Mutating a minibinder against a DUF1844 domain-containing protein

The target, from an Omnitrophica bacterium, is a DUF1844 domain-containing protein, or possibly one domain of it: MKVTFLNYIKSIVMQAMIFLGVSPSPVTSKMEVNLNQAKLLLNTLILLQEKTDGNLTPQESEVLRNAVDELQVKYDEVLRLEEEFGG

The starting binder has 91 residues: SAKEYVRRADAVVKRAQEESGVVTLRASNAILDARVALLDLYRALGSGDQEAKAREALRKMEAFLDALELPPEERERVLGEFKRAIEAAVS

Predicted complex (target, then binder):
Amino acid sequence: MKVTFLNYIKSIVMQAMIFLGVSPSPVTSKMEVNLNQAKLLLNTLILLQEKTDGNLTPQESEVLRNAVDELQVKYDEVLRLEEEFGG
Amino acid sequence: SAKEYVRRADAVVKRAQEESGVVTLRASNAILDARVALLDLYRALGSGDQEAKAREALRKMEAFLDALELPPEERERVLGEFKRAIEAAVS
């Protein structure tokens, strides 16, 4: 994968999806949840949003904003699933 | 119990993703949609809403299986297993 800002954001999103248990772990091949790590990655994207403010192309800014918004929604949904379905 | 059958349907969904090996944002979004629909059914068991929630869960499962692009025979097998669990849950 070529190192670009968009590819970097995509990699963080994919890692977060693994910790949200919606993609199999590449290590275990199982769907496993780690909400603490998923939240850390979401907060990392939010930090990037703040630190890159005014320094992104319109496309880069939109992709990052969508990633933050979508991961926040998914995090909240997975939290509900874990509370109701449990482990 | 009815709730246990919904949990079995959830296990079918997770196993299908694990066995397919498909790792895409489309599949990840679709599995979450399906699992949220199952949670909605889980909460609606015993109510007048359970049939509508079961239909929505089935619709989301079909979209999820399409995202996995399974061979037709495997798709039918997995969908059949899911349907049997849902039917048991709402019986």

The site has two main parts. One is a target loop presenting Val22, Ser23, Pro24, Lys30 and Met31, with the helical residues Met14 and Met17 nearby. The other is a target helix where charged Lys74, Glu77, Arg80 and Glu84 accompany hydrophobic Leu81 and Phe85. The binder meets them with its first two helices. All structures and binding effects described here come from computational prediction rather than measurement. Each design adds binder mutations to the parent sequence, meaning the best one found so far.

The first design is Asp10Gly + Gln17His, both in helix 1. Asp10 rests against target Phe85, and Gln17 against target Pro24 and Met31. Predicted affinity falls steeply, and the binder has no reliable placement. Glycine removes a contacting side chain and may loosen the helix, though this pair alone cannot show which mutation is responsible.

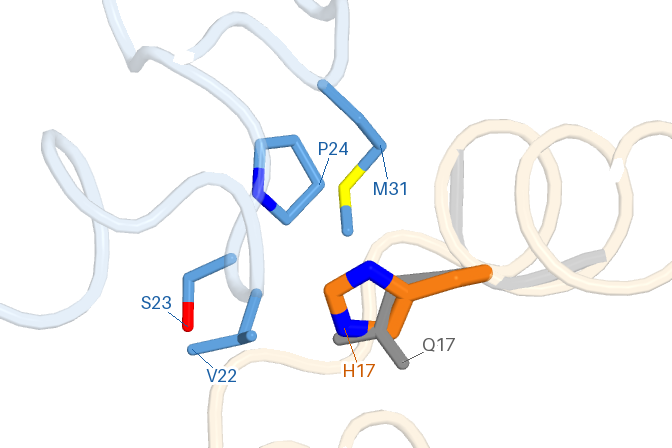
Gln17His is overlaid on the parent pose near target Pro24 and Met31, with the old side chain gray, the new one orange and target residues blue. Throughout, dashed lines are the polar contacts of just the one model drawn; the text counts only contacts that most of the models share.

Lys14Ala + Leu32Ile changes a helix 1 lysine that grazes target Met31 and a helix 2 leucine lying against target Val22 and Lys74. The design is inferior by the score, and its docking is uncertain. Isoleucine is as hydrophobic as leucine but branches closer to the backbone, so shape may matter at position 32.

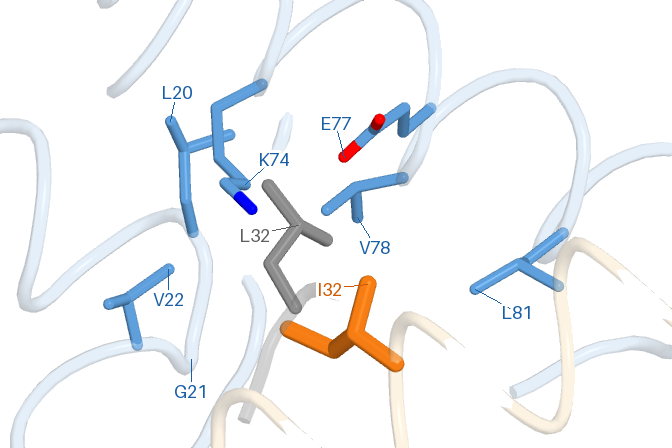
Leu32Ile is shown with target residues including Val22, Lys74 and Val78.

In Lys14Ile + Arg35Val, the same lysine beside target Met31 changes along with helix 2 Arg35, which leans on target Leu81. The pair is predicted to be very harmful. No dependable complex emerges, perhaps because valine cannot reach as far as arginine and is less comfortable in a helix.

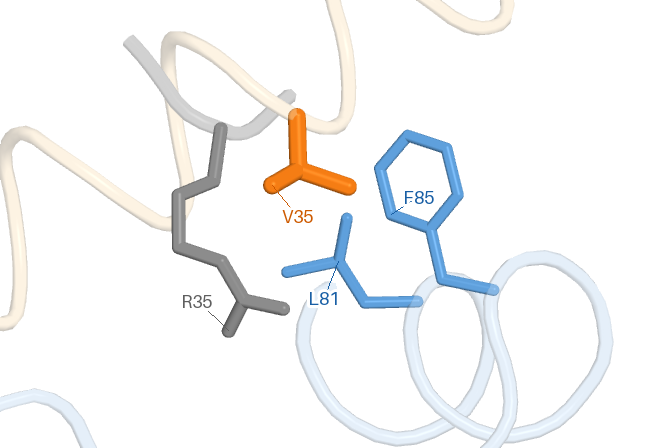
Arg35Val is superimposed on the parent pose beside target Leu81 and Phe85.

Arg7Leu + Gln17His alters two helix 1 positions. Arg7 touches target Phe85 and hydrogen-bonds to the backbone of target Glu84 and Phe85, while Gln17 meets target Pro24 and Met31. Predicted affinity rises, and this becomes the parent sequence. Leu7 gives up the hydrogen bonds but stays against the phenyl ring, plausibly a good partner for a nonpolar side chain, and His17 keeps the glutamine's contacts. Since His17 is acceptable here, Asp10Gly looks the likelier cause of the first design's decline.

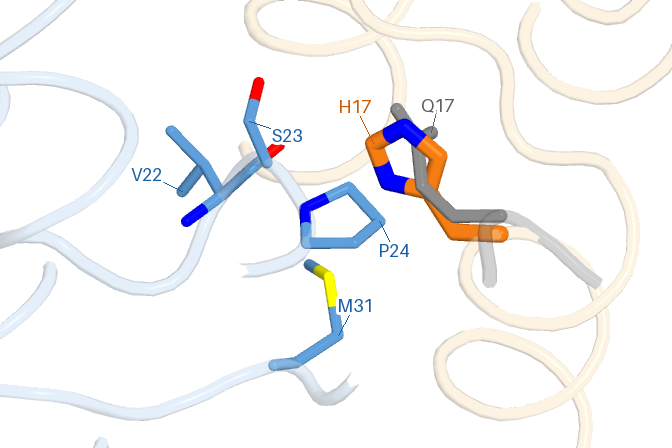
Gln17His appears alongside target Val22, Ser23, Pro24 and Met31.

Asn29Asp + Leu32Pro acts on helix 2, where Asn29 hydrogen-bonds to target Lys74 and Leu32 contacts both that lysine and target Val22. By the score, the result is far inferior, with no trustworthy binding geometry. Aspartate could in principle pair with lysine, but proline lacks the backbone hydrogen a helix needs and probably distorts this segment.

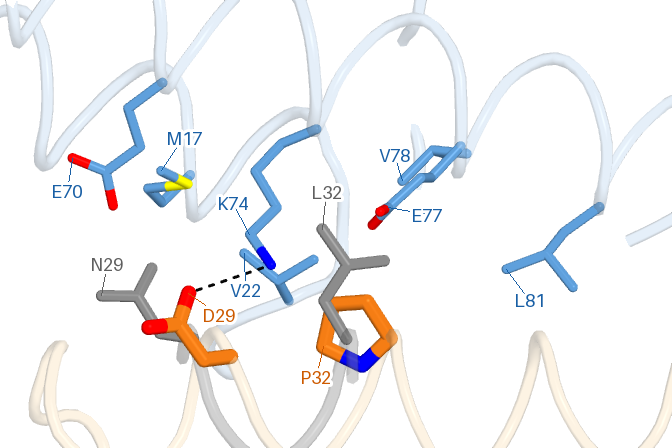
Asn29Asp + Leu32Pro is drawn with target residues including Val22, Lys74 and Glu77.

Next comes Val23Thr + Arg43Tyr. Val23, in a binder loop, brushes target Met14 and Pro24. Arg43, in helix 2, forms a salt bridge with target Glu84 while sitting near the like charge of target Arg80. The combination is predicted to be harmful. Thr23 retains only a light touch on the proline, and Tyr43 lies against the glutamate and hydrogen-bonds to it. The salt bridge may be worth more than relief from the nearby repulsion.

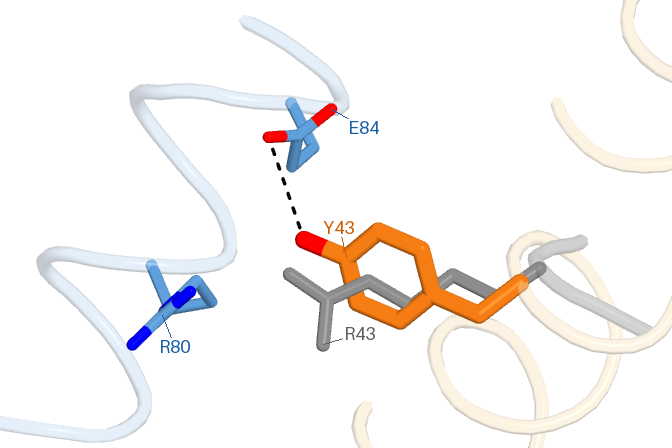
Arg43Tyr is shown with target Arg80 and Glu84.

Asn29Arg + Arg35Ile replaces the hydrogen-bond partner of target Lys74 and an arginine that, in this parent sequence, touches target Leu81 and bonds to the backbone of target Gly87. Predicted affinity falls sharply, and the binder cannot be placed with confidence. Arg29 may repel the target lysine, while isoleucine may share valine's shortcomings at position 35.

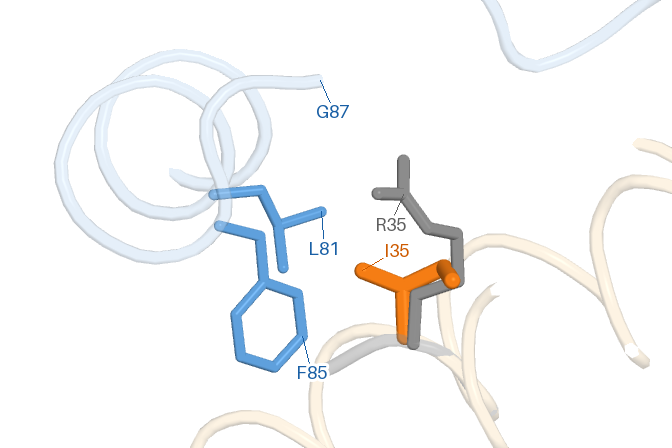
Arg35Ile is laid over the parent pose near target Leu81, Phe85 and Gly87.

His17Tyr + Arg35Ile pairs that same mutation beside target Leu81 with replacement of the histidine on target Pro24 and Met31. This design is far inferior by the score. Without a credible complex, its new contacts are unknown. Suspicion grows around short, branched residues at position 35, although the larger ring at 17 could also contribute.

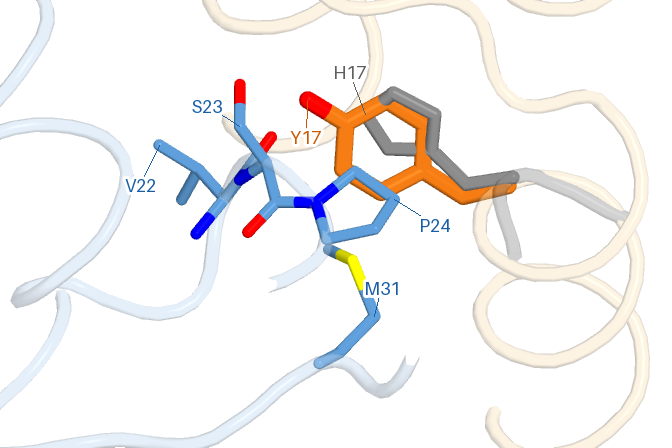
His17Tyr is overlaid on the parent pose with target Val22, Ser23, Pro24 and Met31.

Asn29Gly + Leu32Tyr revisits the helix 2 residues that meet target Lys74 and, in the leucine's case, target Val22. The mutations are predicted to be strongly harmful, leaving the binding arrangement unresolved. Glycine cannot make asparagine's side-chain hydrogen bond, and tyrosine may be too bulky for the space leucine fills.

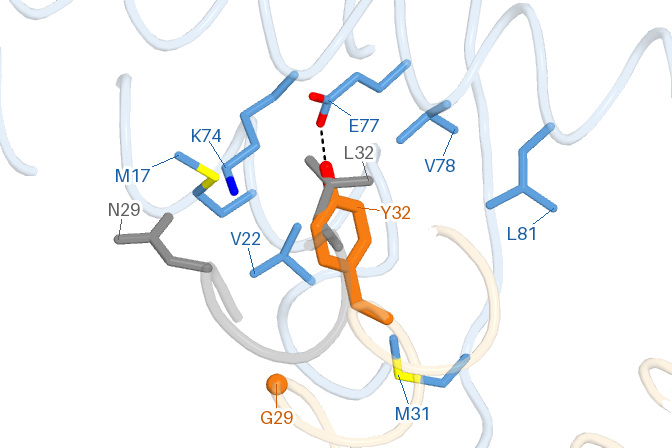
Asn29Gly + Leu32Tyr appears among target residues including Met17, Val22 and Lys74.

Ile31His + Tyr42Lys also lies in helix 2, with Ile31 against target Val22 and Tyr42 against target Phe85. The design is superior by the score and becomes the parent sequence. Binder His31 touches both target Val22 and Met31, while Lys42 keeps the phenylalanine contact and hydrogen-bonds to the backbone of target Glu84. Elsewhere, binder Lys14 settles against target Met31 and bonds to its backbone, binder Arg35 forms a salt bridge with target Glu82, and binder Val36 eases away from target Glu77. Broader contact with both parts of the site may explain the gain, but neither mutation can be credited alone.

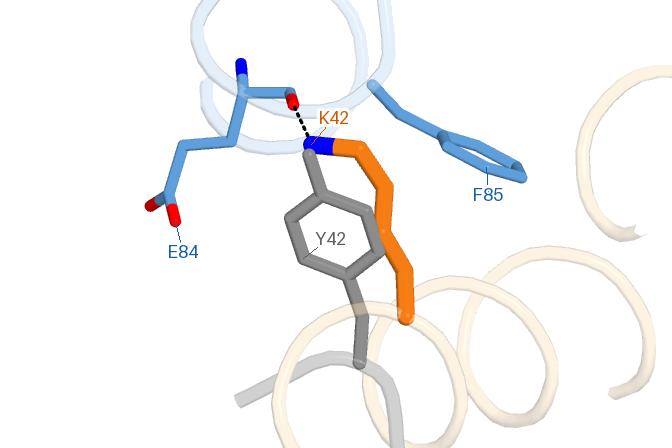
Tyr42Lys is shown beside target Glu84 and Phe85.

Lys14Trp + His31Leu changes two of the residues now contacting target Met31, the histidine also touching target Val22. There is a large fall in predicted affinity, and no convincing placement is found. Both replacements are more hydrophobic, so a greasier surface alone seems insufficient here, and tryptophan may crowd the target loop.

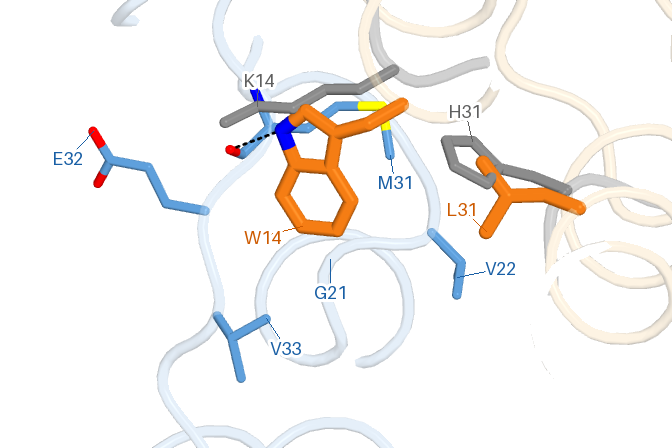
Lys14Trp + His31Leu is drawn with target residues including Val22, Met31 and Val33.

In His17Tyr + Val36Ala, the histidine lies on target Pro24 and Met31, and the helix 2 valine only skims target Glu77 and Leu81. The pair is predicted to be very harmful. Yet Tyr17 keeps the old contacts and adds packing and hydrogen bonds at target Val22 and Ser23, while Ala36 skims the same residues as before. Binder Lys14 loses its bond to the target Met31 backbone, but the contacts do not readily explain so large a drop.

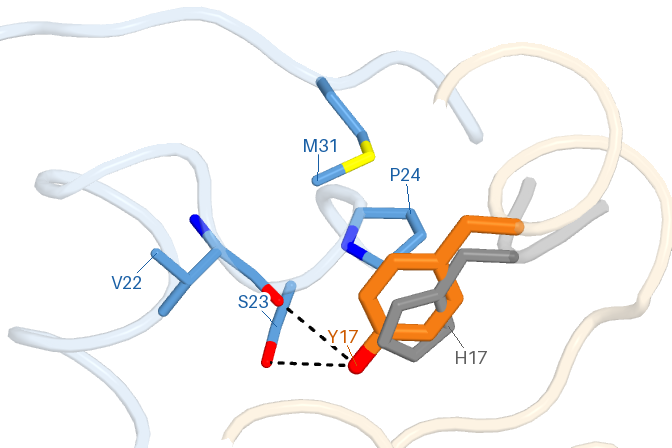
His17Tyr is pictured with target Val22, Ser23, Pro24 and Met31.

Ala63Glu + Ala88Gly changes alanines in helices 3 and 4, neither in sustained contact with the target. Predicted affinity rises, and both mutations are carried forward. The new residues make no lasting contact either, but the modelled interface shifts. Binder Lys42 gains a salt bridge with target Glu84, binder Val36 returns to target Glu77, and binder Lys14 leaves target Met31 to bond with the backbone of target Gly87. Binder Arg35 loses its salt bridge. An indirect effect on the helical bundle is possible, but the cause is unclear.

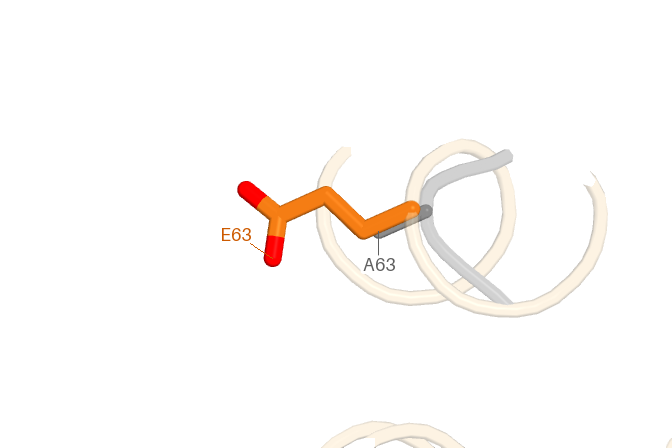
Ala63Glu is shown with no target residue near enough to draw.

Lys14Glu + Arg43Lys replaces the lysine bonded to target Gly87 and the arginine paired with target Glu84. By the score this design is much inferior, and its position on the target is uncertain. Glutamate cannot donate lysine's hydrogen bond and reverses its charge. Lys43 stays positive but may not reproduce arginine's pairing geometry.

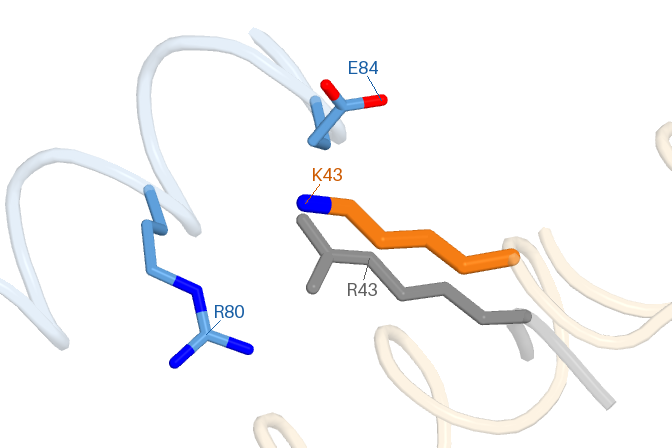
Arg43Lys appears with target Arg80 and Glu84.

Leu7Phe + Glu18Asn returns to helix 1. Leu7 rests on target Phe85, while Glu18 lies along target Lys30 and Met31 and hydrogen-bonds to the latter's backbone. Predicted affinity falls a long way. Both new residues keep their packing partners, and Asn18 bonds to the backbone of target Ser29 instead. These modest changes explain little, though asparagine may be too short to cover the loop well, or phenylalanine too large for its place.

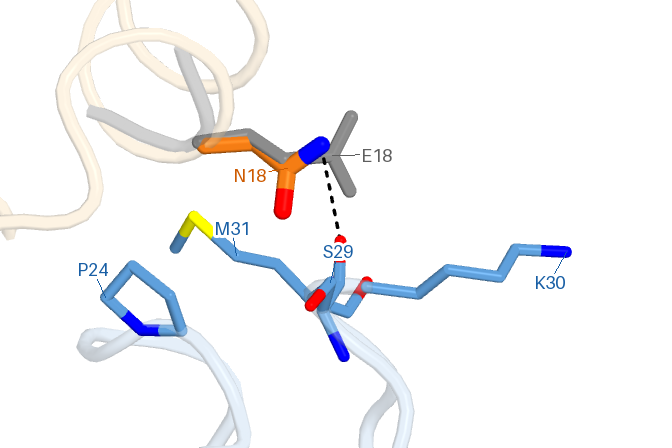
Glu18Asn is drawn beside target Pro24, Ser29, Lys30 and Met31.

Glu18Met + Ala85Leu changes that same glutamate on target Lys30 and Met31, together with a helix 4 alanine lacking any stable target contact. The pair is predicted to be helpful and joins the parent sequence. Met18 keeps the packing without the hydrogen bond, and binder Leu85 remains off the interface. Binder His17 gains a bond to the target Val22 backbone, while binder Ser28 loses one to target Ser23. A long, flexible, nonpolar side chain plausibly suits the target's methionine and the hydrocarbon stem of its lysine, although Ala85Leu may contribute indirectly.

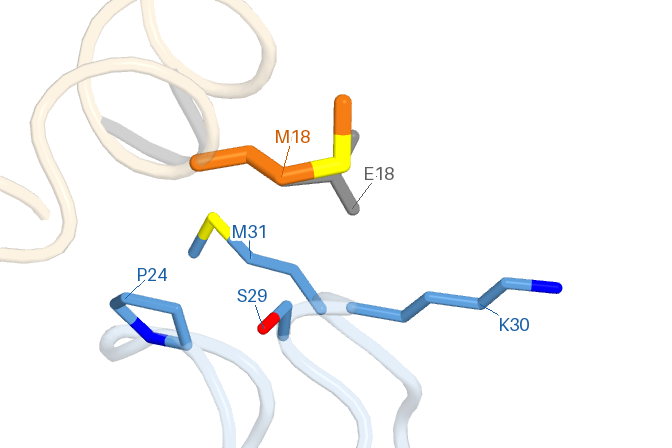
Glu18Met is shown with target Pro24, Ser29, Lys30 and Met31.

Arg35Tyr + Leu39Tyr puts two aromatic rings on helix 2. Arg35 contacts target Leu81, and Leu39 nestles among target Arg80, Leu81, Glu84 and Phe85. The design is far inferior by the score. Tyr35 adds contact with target Phe85 and a hydrogen bond to target Glu82, and binder Lys42 gains a bond to the target Phe85 backbone. However, Tyr39 loses target Arg80, binder Lys14 loses its bond to target Gly87, and binder His17 loses its hold on target Val22 and Ser23. The bulky rings may shift the binder enough to disturb the other part of the site.

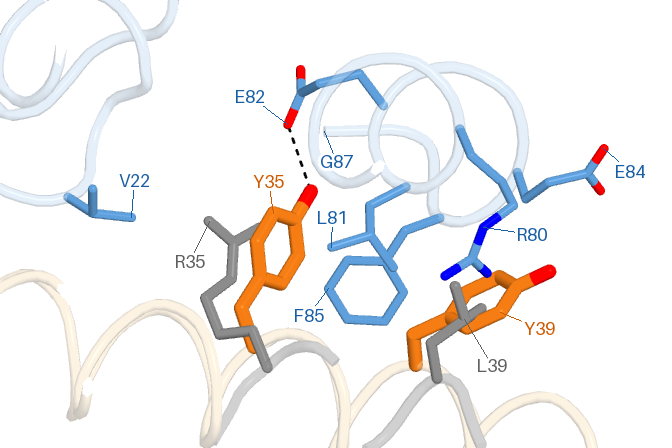
Arg35Tyr + Leu39Tyr appears with target residues including Arg80, Leu81, Glu82 and Phe85.

The best design overall carries Arg7Leu + Gln17His + Glu18Met + Ile31His + Tyr42Lys + Ala63Glu + Ala85Leu + Ala88Gly. It is far superior to the start by the score, and its interface is predicted with confidence.

Its sequence is: SAKEYVLRADAVVKRAHMESGVVTLRASNAHLDARVALLDLKRALGSGDQEAKAREALRKMEEFLDALELPPEERERVLGEFKRLIEGAVS

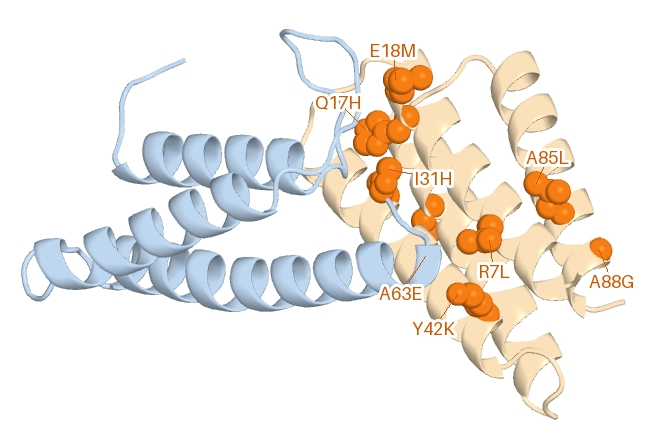
The final complex has the target in pale blue and the binder in pale orange, with side chains that differ from the start as orange spheres.

The predictions favor a binder that holds both parts of the site at once. On the helical side, binder Val6, Leu7, Asp10, Leu38, Leu39 and Lys42 surround target Phe85, mostly with medium-sized aliphatic side chains. Positive residues at 42 and 43 pair with target Glu84, a long arginine at 35 reaches target Leu81, and a neutral asparagine at 29 bonds to target Lys74. Leucine at 32 links the two parts by touching target Lys74 and Val22.

At the target loop, the predictions favor compact, polar histidine rings at binder positions 17 and 31, a flexible methionine at 18, and a small serine at 28 that bonds to the target Val22 backbone. Nearby, nonpolar binder Val23 and Leu25 cover target Met14.

They disfavor glycine or proline at the helical contact positions tried, larger aromatic residues at 7, 14, 17, 32, 35 and 39, and replacement of binder Lys14, Asn29, Leu32, Arg35 or Arg43. Because every mutation comes with a partner, these preferences remain inferences. Taken together, they suggest that predicted affinity depends more on side chains that fit the available space than on added bulk or extra contacts.